# Variants of a minibinder against a Bacteroidota Mop domain-containing protein

Target, a Mop domain-containing protein from Bacteroidota: MNTFKGTIQSIETNGSLSLVKIEVQTLIFSTVVIETPHTAPYLKKGTTIHILFKETEVVIGKNTDHLVSMQNKVQGEISKIEKGALLSKLILHTAIGELTAIITSNAIEQLNLQEGEHVVAMIKTNEIMLSK

Starting minibinder: GLEAEIKLANALGRLLNKIYMETVDPALDNGTGEEWDEALAKIMELDRPWHKFYDSLMQKEIEEEKEEKKKRNQ

Co-folded model of the target and the binder:
Amino acid sequence: MNTFKGTIQSIETNGSLSLVKIEVQTLIFSTVVIETPHTAPYLKKGTTIHILFKETEVVIGKNTDHLVSMQNKVQGEISKIEKGALLSKLILHTAIGELTAIITSNAIEQLNLQEGEHVVAMIKTNEIMLSK
Amino acid sequence: GLEAEIKLANALGRLLNKIYMETVDPALDNGTGEEWDEALAKIMELDRPWHKFYDSLMQKEIEEEKEEKKKRNQ
Repeated sequence: MNTFKGTIQSIETNGSLSLVKIEVQTLIFSTVVIETPHTAPYLKKGTTIHILFKETEVVIGKNTDHLVSMQNKVQGEISKIEKGALLSKLILHTAIGELTAIITSNAIEQLNLQEGEHVVAMIKTNEIMLSK
Repeated sequence: GLEAEIKLANALGRLLNKIYMETVDPALDNGTGEEWDEALAKIMELDRPWHKFYDSLMQKEIEEEKEEKKKRNQ
């Protein structure tokens, strides 16, 4: 589980949905949760929180990618590639620390990913979870 | 009702996160690619139905907001 400590920067609530922005060092992450400040008191500006996202929910792109709807983008350098039969583990060195992705081994080959290469890790807003 | 389903979905999500950290994380840290595949396959059997359920609730909330907005504009 990728886990980073941050601070809730803002909350926009409509109905039972909240768009939460979390400051993690120099980066801002966005998540949409089915919680509100009323149903979940931890949803307050200034709360120290962890953001969590699964290694399997990380999308890897090169910097020449087309416009995409993914809101959470983290620049990084591939520090290690551990190849398996079907799935491969990528460890990225990023401004916020190590970030791990699990992608198919075929995707490594199709993108020609190599250690030392600069890439973008992307995570959908609904795949980021919050934990106290 | 929808409120009860949302509470259940959030509780199940927290449980799945704990199971993921207790099963997948050790497999990725200490295992081989076969152990990775096995751990991920087991968690996916639980995770995929939960994602489908969670996404359906989010869509219901979006549609309810649209319907409430239409009522205010009438």

All structures and binding effects described here are computed predictions, and however reasonable they look, none has been measured.

## Leu28 to Tyr

Changing binder Leu28 to Tyr lowers predicted affinity relative to the starting design. Leu28, in helix 1, rests against target Glu55 and Ile102, and its backbone hydrogen-bonds to target Lys89. With tyrosine, the model cannot place the binder reliably, perhaps because the ring is too large for a site that accommodates leucine.

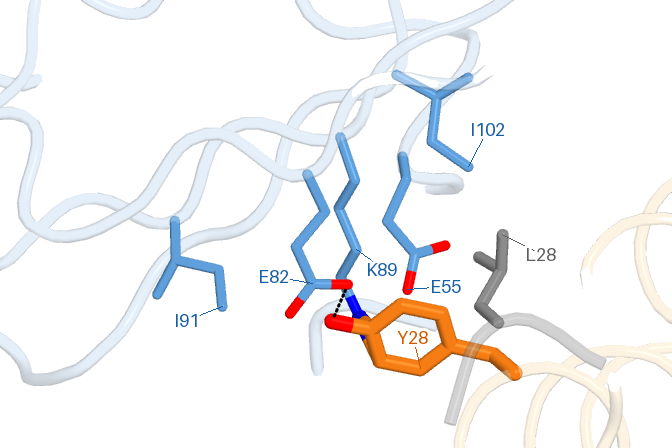
Leu28 to Tyr, with the old side chain in gray, the new one in orange, and target residues including Glu55, Lys89 and Ile102 in blue. Here and below, any dashes link polar atoms that lie close in one sampled model; the text follows the consensus of the predictions, so the two can differ.

## Ile43 to Phe and His51 to Lys

With Ile43 changed to Phe and His51 to Lys, both in helix 2, the design is more likely to bind, by the model. Ile43 has no consistent partner, whereas Phe43 lies against target Lys54. His51 only grazes target Lys54, Glu57 and Glu127, while the long, positive Lys51 forms salt bridges with both glutamates. A close approach of like charges, binder Asp47 and target Glu57, also disappears. This design cannot divide the credit between the two changes, and both are carried forward.

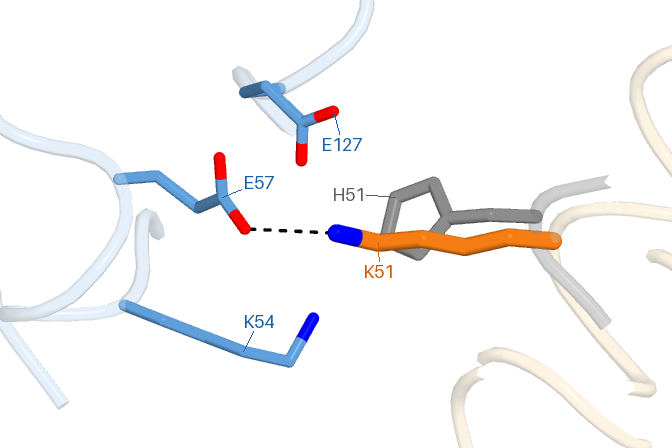
His51 to Lys, with target Lys54, Glu57 and Glu127.

## Leu28 to Glu

Predicted affinity falls far below that of the best design so far when binder Leu28 becomes Glu. No dependable binding mode remains. A carboxylate here would sit beside the negative Glu55 and nonpolar Ile102 of the target, so repulsion and the cost of burying a charge are likely causes.

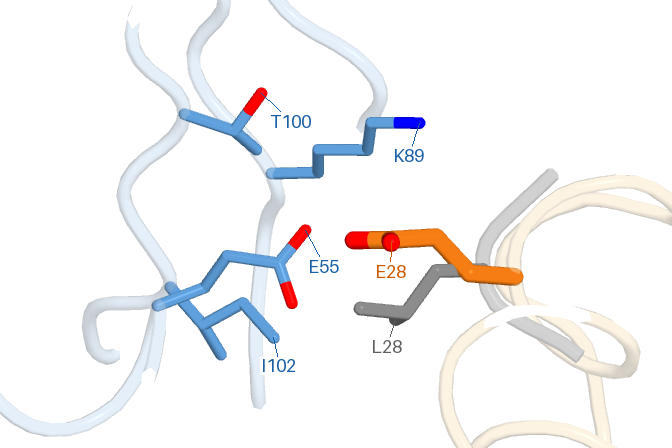
Leu28 to Glu, with target Glu55, Lys89, Thr100 and Ile102.

## Ile6 to Val and Lys51 to Asp

Changing Ile6 to Val and Lys51 to Asp makes binding less likely in the model. In helix 1, the smaller valine keeps the contact with target Ile34. Asp51 loses both salt bridges and finds no stable partner, as expected of a short acid facing target Glu57 and Glu127. The contacts point to position 51, although a cost from Val6 cannot be excluded.

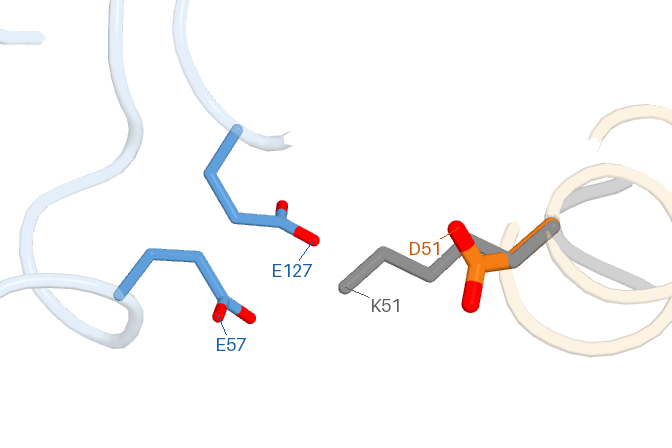
Lys51 to Asp, with target Glu57 and Glu127.

## Asn17 to Ile and Tyr20 to Val

Together, Asn17 to Ile and Tyr20 to Val cause a large fall in predicted affinity. In helix 1 of the best design so far, Asn17 touches target Met1 and Met129. Tyr20 lies against target Met1, Lys54 and Glu55, and hydrogen-bonds to both the backbone and side chain of Glu55. The changed binder has no reliable placement. Valine lacks the reach and hydroxyl of tyrosine, a plausible cause, though the two changes are not separated here.

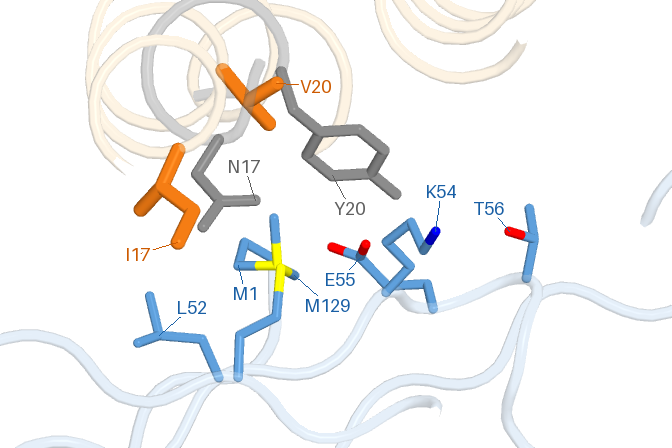
Tyr20 to Val and Asn17 to Ile, with target residues including Met1, Lys54, Glu55 and Met129.

## Tyr20 to Glu

The single change of Tyr20 to Glu leaves the design far less likely to bind, by the model. Again the complex cannot be predicted with confidence. Glutamate removes the aromatic surface and would put a negative charge where a hydrogen-bond donor meets target Glu55, which probably explains the size of the loss.

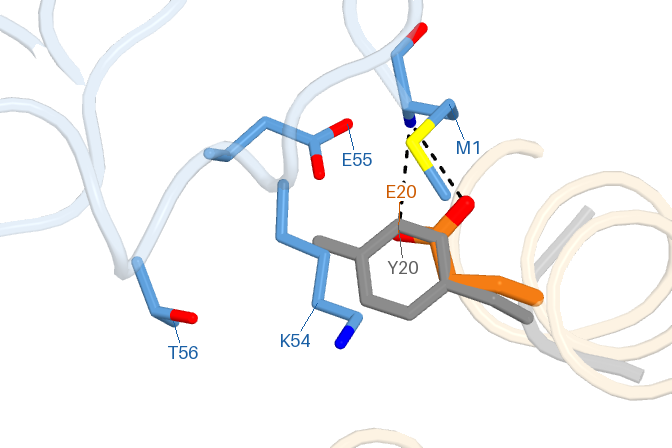
Tyr20 to Glu, with target Met1, Lys54, Glu55 and Thr56.

## Trp36 to Tyr and Asp37 to Val

Predicted affinity falls with Trp36 changed to Tyr and Asp37 to Val in helix 2. The broad indole of Trp36 covers target Glu82, Ser88 and Lys89, while the smaller Tyr36 meets target Ile102 instead. Val37 settles against target Leu87, which Asp37 only brushes. That added nonpolar contact may be too little to offset the loss of the indole, but neither change is tested alone.

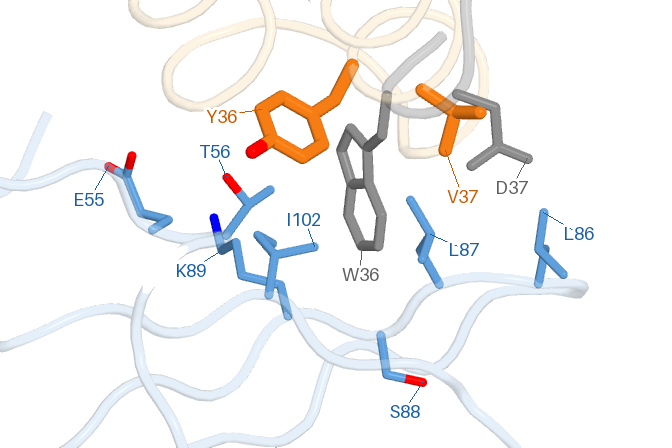
Trp36 to Tyr and Asp37 to Val, with target residues including Leu87, Ser88, Lys89 and Ile102.

## Lys51 to Phe

Changing binder Lys51 to Phe reduces the modelled likelihood of binding. The salt bridges to target Glu57 and Glu127 give way to a faint contact with Glu127, and binder Tyr20 loses its hydrogen bond to the backbone of target Glu55. Taken with the Asp51 design, this suggests that the acidic pair favors a positive partner and that bulk is no substitute.

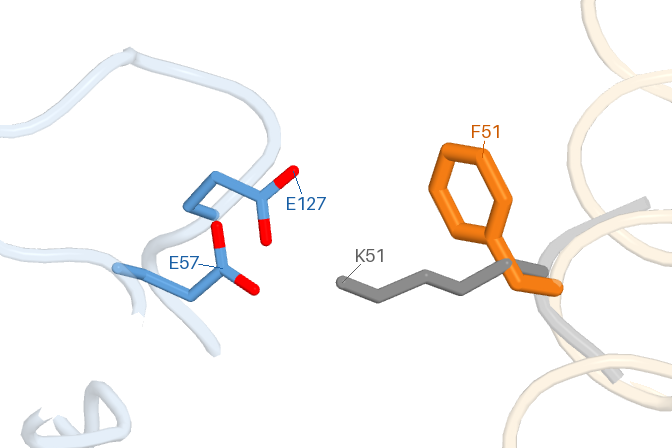
Lys51 to Phe, with target Glu57 and Glu127.

## Tyr54 to Ala

Tyr54 to Ala, in helix 2, lowers predicted affinity. The tyrosine ring leans on Ile34 in a target loop, which the methyl group of alanine hardly reaches. The change probably leaves part of this hydrophobic side chain uncovered.

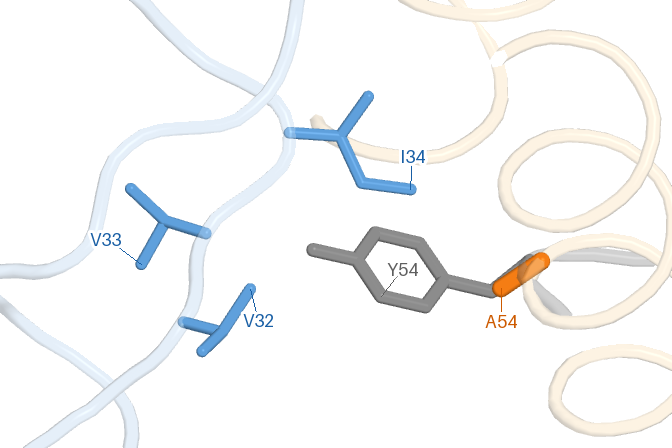
Tyr54 to Ala, with target Val32, Val33 and Ile34.

## Met21 to Asn

The model finds binding less likely when Met21, in helix 1, becomes Asn. The flexible, nonpolar methionine fits against target Met1 and Leu52. The shorter, polar asparagine keeps only a marginal contact with Met1, and binder Tyr20 loses its hydrogen bond to the target Glu55 backbone. Reduced hydrophobic packing is the simplest interpretation.

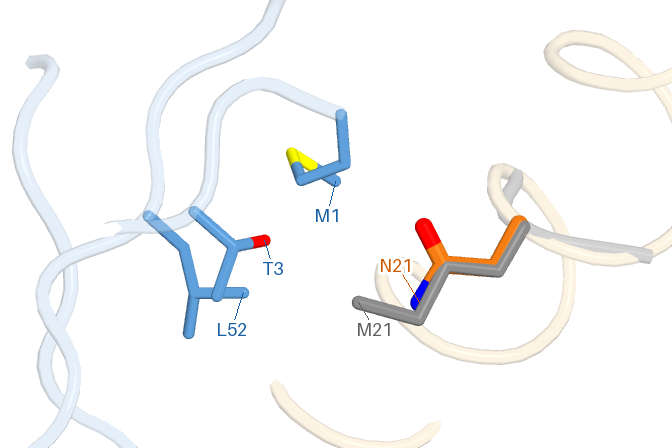
Met21 to Asn, with target Met1, Thr3 and Leu52.

## Ile62 to Val

Predicted affinity is essentially unchanged by Ile62 to Val in helix 2. Either side chain only skims target Leu17, so removing one methyl group appears to matter little at this edge of the interface. The best design so far keeps Ile62.

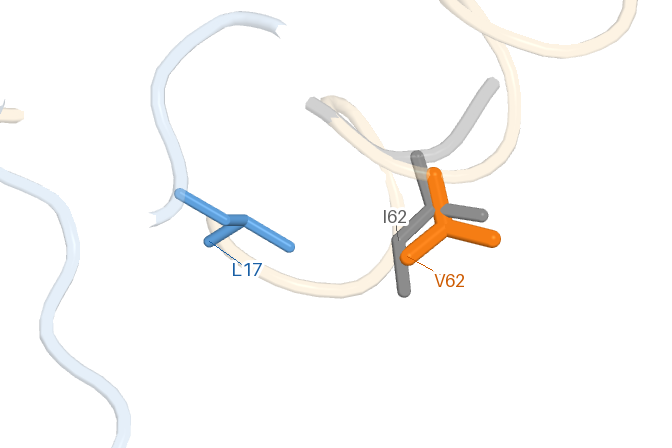
Ile62 to Val, with target Leu17.

## Tyr54 to Asp

With binder Tyr54 changed to Asp, predicted affinity falls. Like alanine, aspartate scarcely reaches target Ile34. Two other contacts also go, those of binder Met21 with target Leu52 and binder Glu61 with target Leu17. Since a neutral and a charged replacement both lose ground, the missing ring is a likelier common cause than charge.

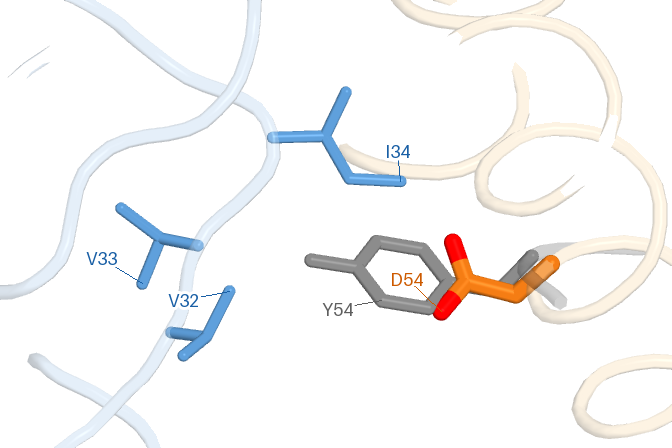
Tyr54 to Asp, with target Val32, Val33 and Ile34.

## Tyr20 to Trp

Changing binder Tyr20 to Trp leaves the design about as likely to bind, by the model. Tryptophan still lies against target Met1 and Lys54 and hydrogen-bonds to the Glu55 side chain. It gives up the packing and backbone hydrogen bond with Glu55, while binder Asn17 gains a contact with target Leu52. Set beside valine and glutamate, this suggests that the position needs a large aromatic able to donate a hydrogen bond. Tyr20 is retained.

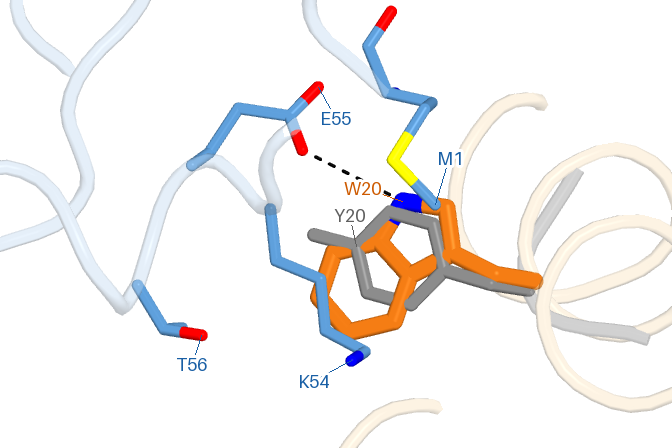
Tyr20 to Trp, with target Met1, Lys54, Glu55 and Thr56.

## Glu61 to Ala

Predicted affinity rises when Glu61, in helix 2, becomes Ala. Glutamate touches target Ser16 and Leu17 and hydrogen-bonds to Ser16, whereas alanine keeps only the Leu17 contact. The contacts alone therefore do not explain the gain. Alanine favors helices and avoids holding a charge beside a leucine, either of which might outweigh the hydrogen bond. Ala61 is carried forward.

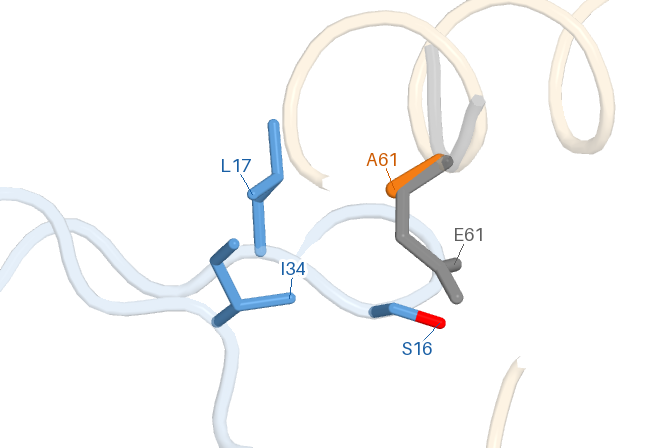
Glu61 to Ala, with target Ser16, Leu17 and Ile34.

## Gly33 to Pro

Gly33 to Pro, early in helix 2, makes binding more likely in the model. Glycine makes little contact with Gly84 in a target loop, while the proline ring sits against it. Proline disrupts the middle of a helix but is often tolerated in the first turn, where it may also help by stiffening the backbone. Pro33 joins the best design so far.

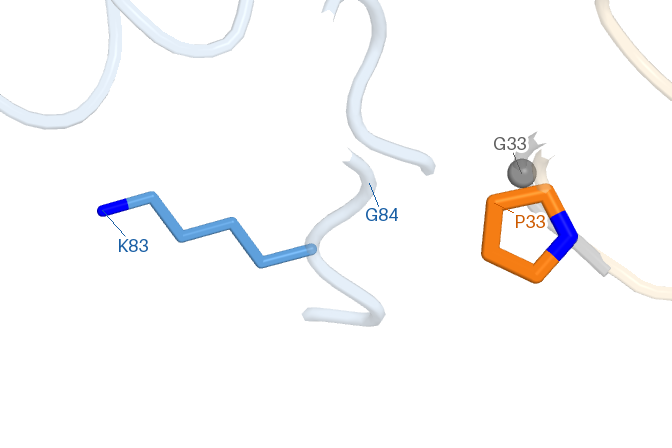
Gly33 to Pro, with target Lys83 and Gly84.

## Asn17 to His

Changing binder Asn17 to His lowers predicted affinity. In the best design so far, asparagine nestles among target Met1, Leu52 and Met129, but histidine retains only Met129. The larger, rigid ring probably fits this space less well.

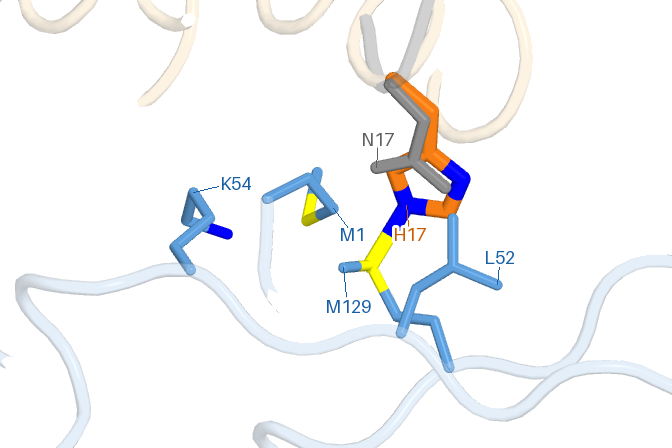
Asn17 to His, with target Met1, Leu52, Lys54 and Met129.

## Glu65 to Ile

Glu65 to Ile, late in helix 2, raises predicted affinity. Glutamate touches target Asn14 and hydrogen-bonds to the backbone of target Gly15. Isoleucine loses that bond but lies against target Asn14, Gly15 and Leu17. As at position 61, a nonpolar side chain near Leu17 seems to be worth more than a glutamate and its hydrogen bond. Ile65 is kept.

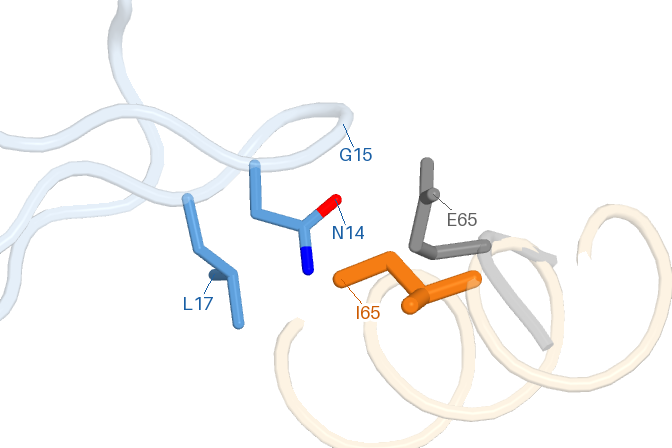
Glu65 to Ile, with target Asn14, Gly15 and Leu17.

## Asn10 to Arg and Asn17 to Ile

A design with Asn10 changed to Arg and Asn17 to Ile, both in helix 1, is less likely to bind, by the model. Arg10 forms a salt bridge with target Glu35 but loses the hydrogen bond that Asn10 makes to the backbone of target Ile34. Ile17 still touches target Met1 and Met129 but no longer Leu52. Either loss could be responsible, and the new salt bridge apparently does not compensate.

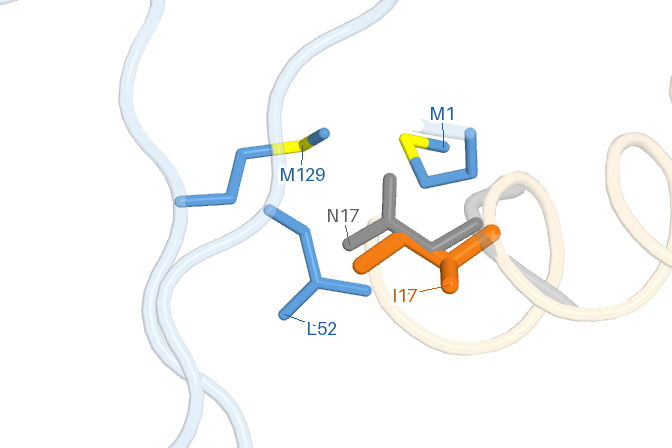
Asn17 to Ile, with target Met1, Leu52 and Met129.

## The design with Phe43, Lys51, Ala61, Pro33 and Ile65

The best design overall combines Ile43 to Phe, His51 to Lys, Glu61 to Ala, Gly33 to Pro and Glu65 to Ile. By the model, it is far more likely to bind than the starting design, and its interface is predicted with confidence.

Final sequence: GLEAEIKLANALGRLLNKIYMETVDPALDNGTPEEWDEALAKFMELDRPWKKFYDSLMQKAIEEIKEEKKKRNQ

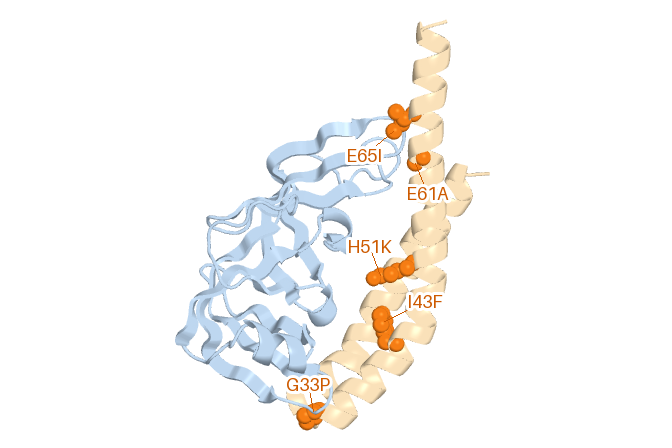
The whole final complex, with the target in pale blue, the binder in pale orange and the side chains that differ from the start as orange spheres.

## What the predictions favor against this target

The most sensitive positions tested are binder 20 and 28, both beside target Glu55. The predictions favor an aromatic hydrogen-bond donor, Tyr or Trp, at 20 and leucine at 28. Nearby, they favor Met21 and the compact Asn17 against target Met1 and Leu52. Asn10, which bonds to the target backbone, also seems worth keeping, although it is changed only in a pair.

Along helix 2, the model prefers a positive side chain at 51, facing target Glu57 and Glu127, and a large ring at 54, covering target Ile34. Trp36 and Phe43 add aromatic packing, with support only from paired changes. Proline suits position 33 against target Gly84, and nonpolar Ala61 and Ile65 suit the surface around target Leu17, while position 62 accepts Ile or Val.

The predictions argue most strongly against glutamate at 20 or 28. They also disfavor acids at 51, 54, 61 and 65, the rings tried at 17, 28 and 51, and side chains too short to reach the target at 20, 21 and 54.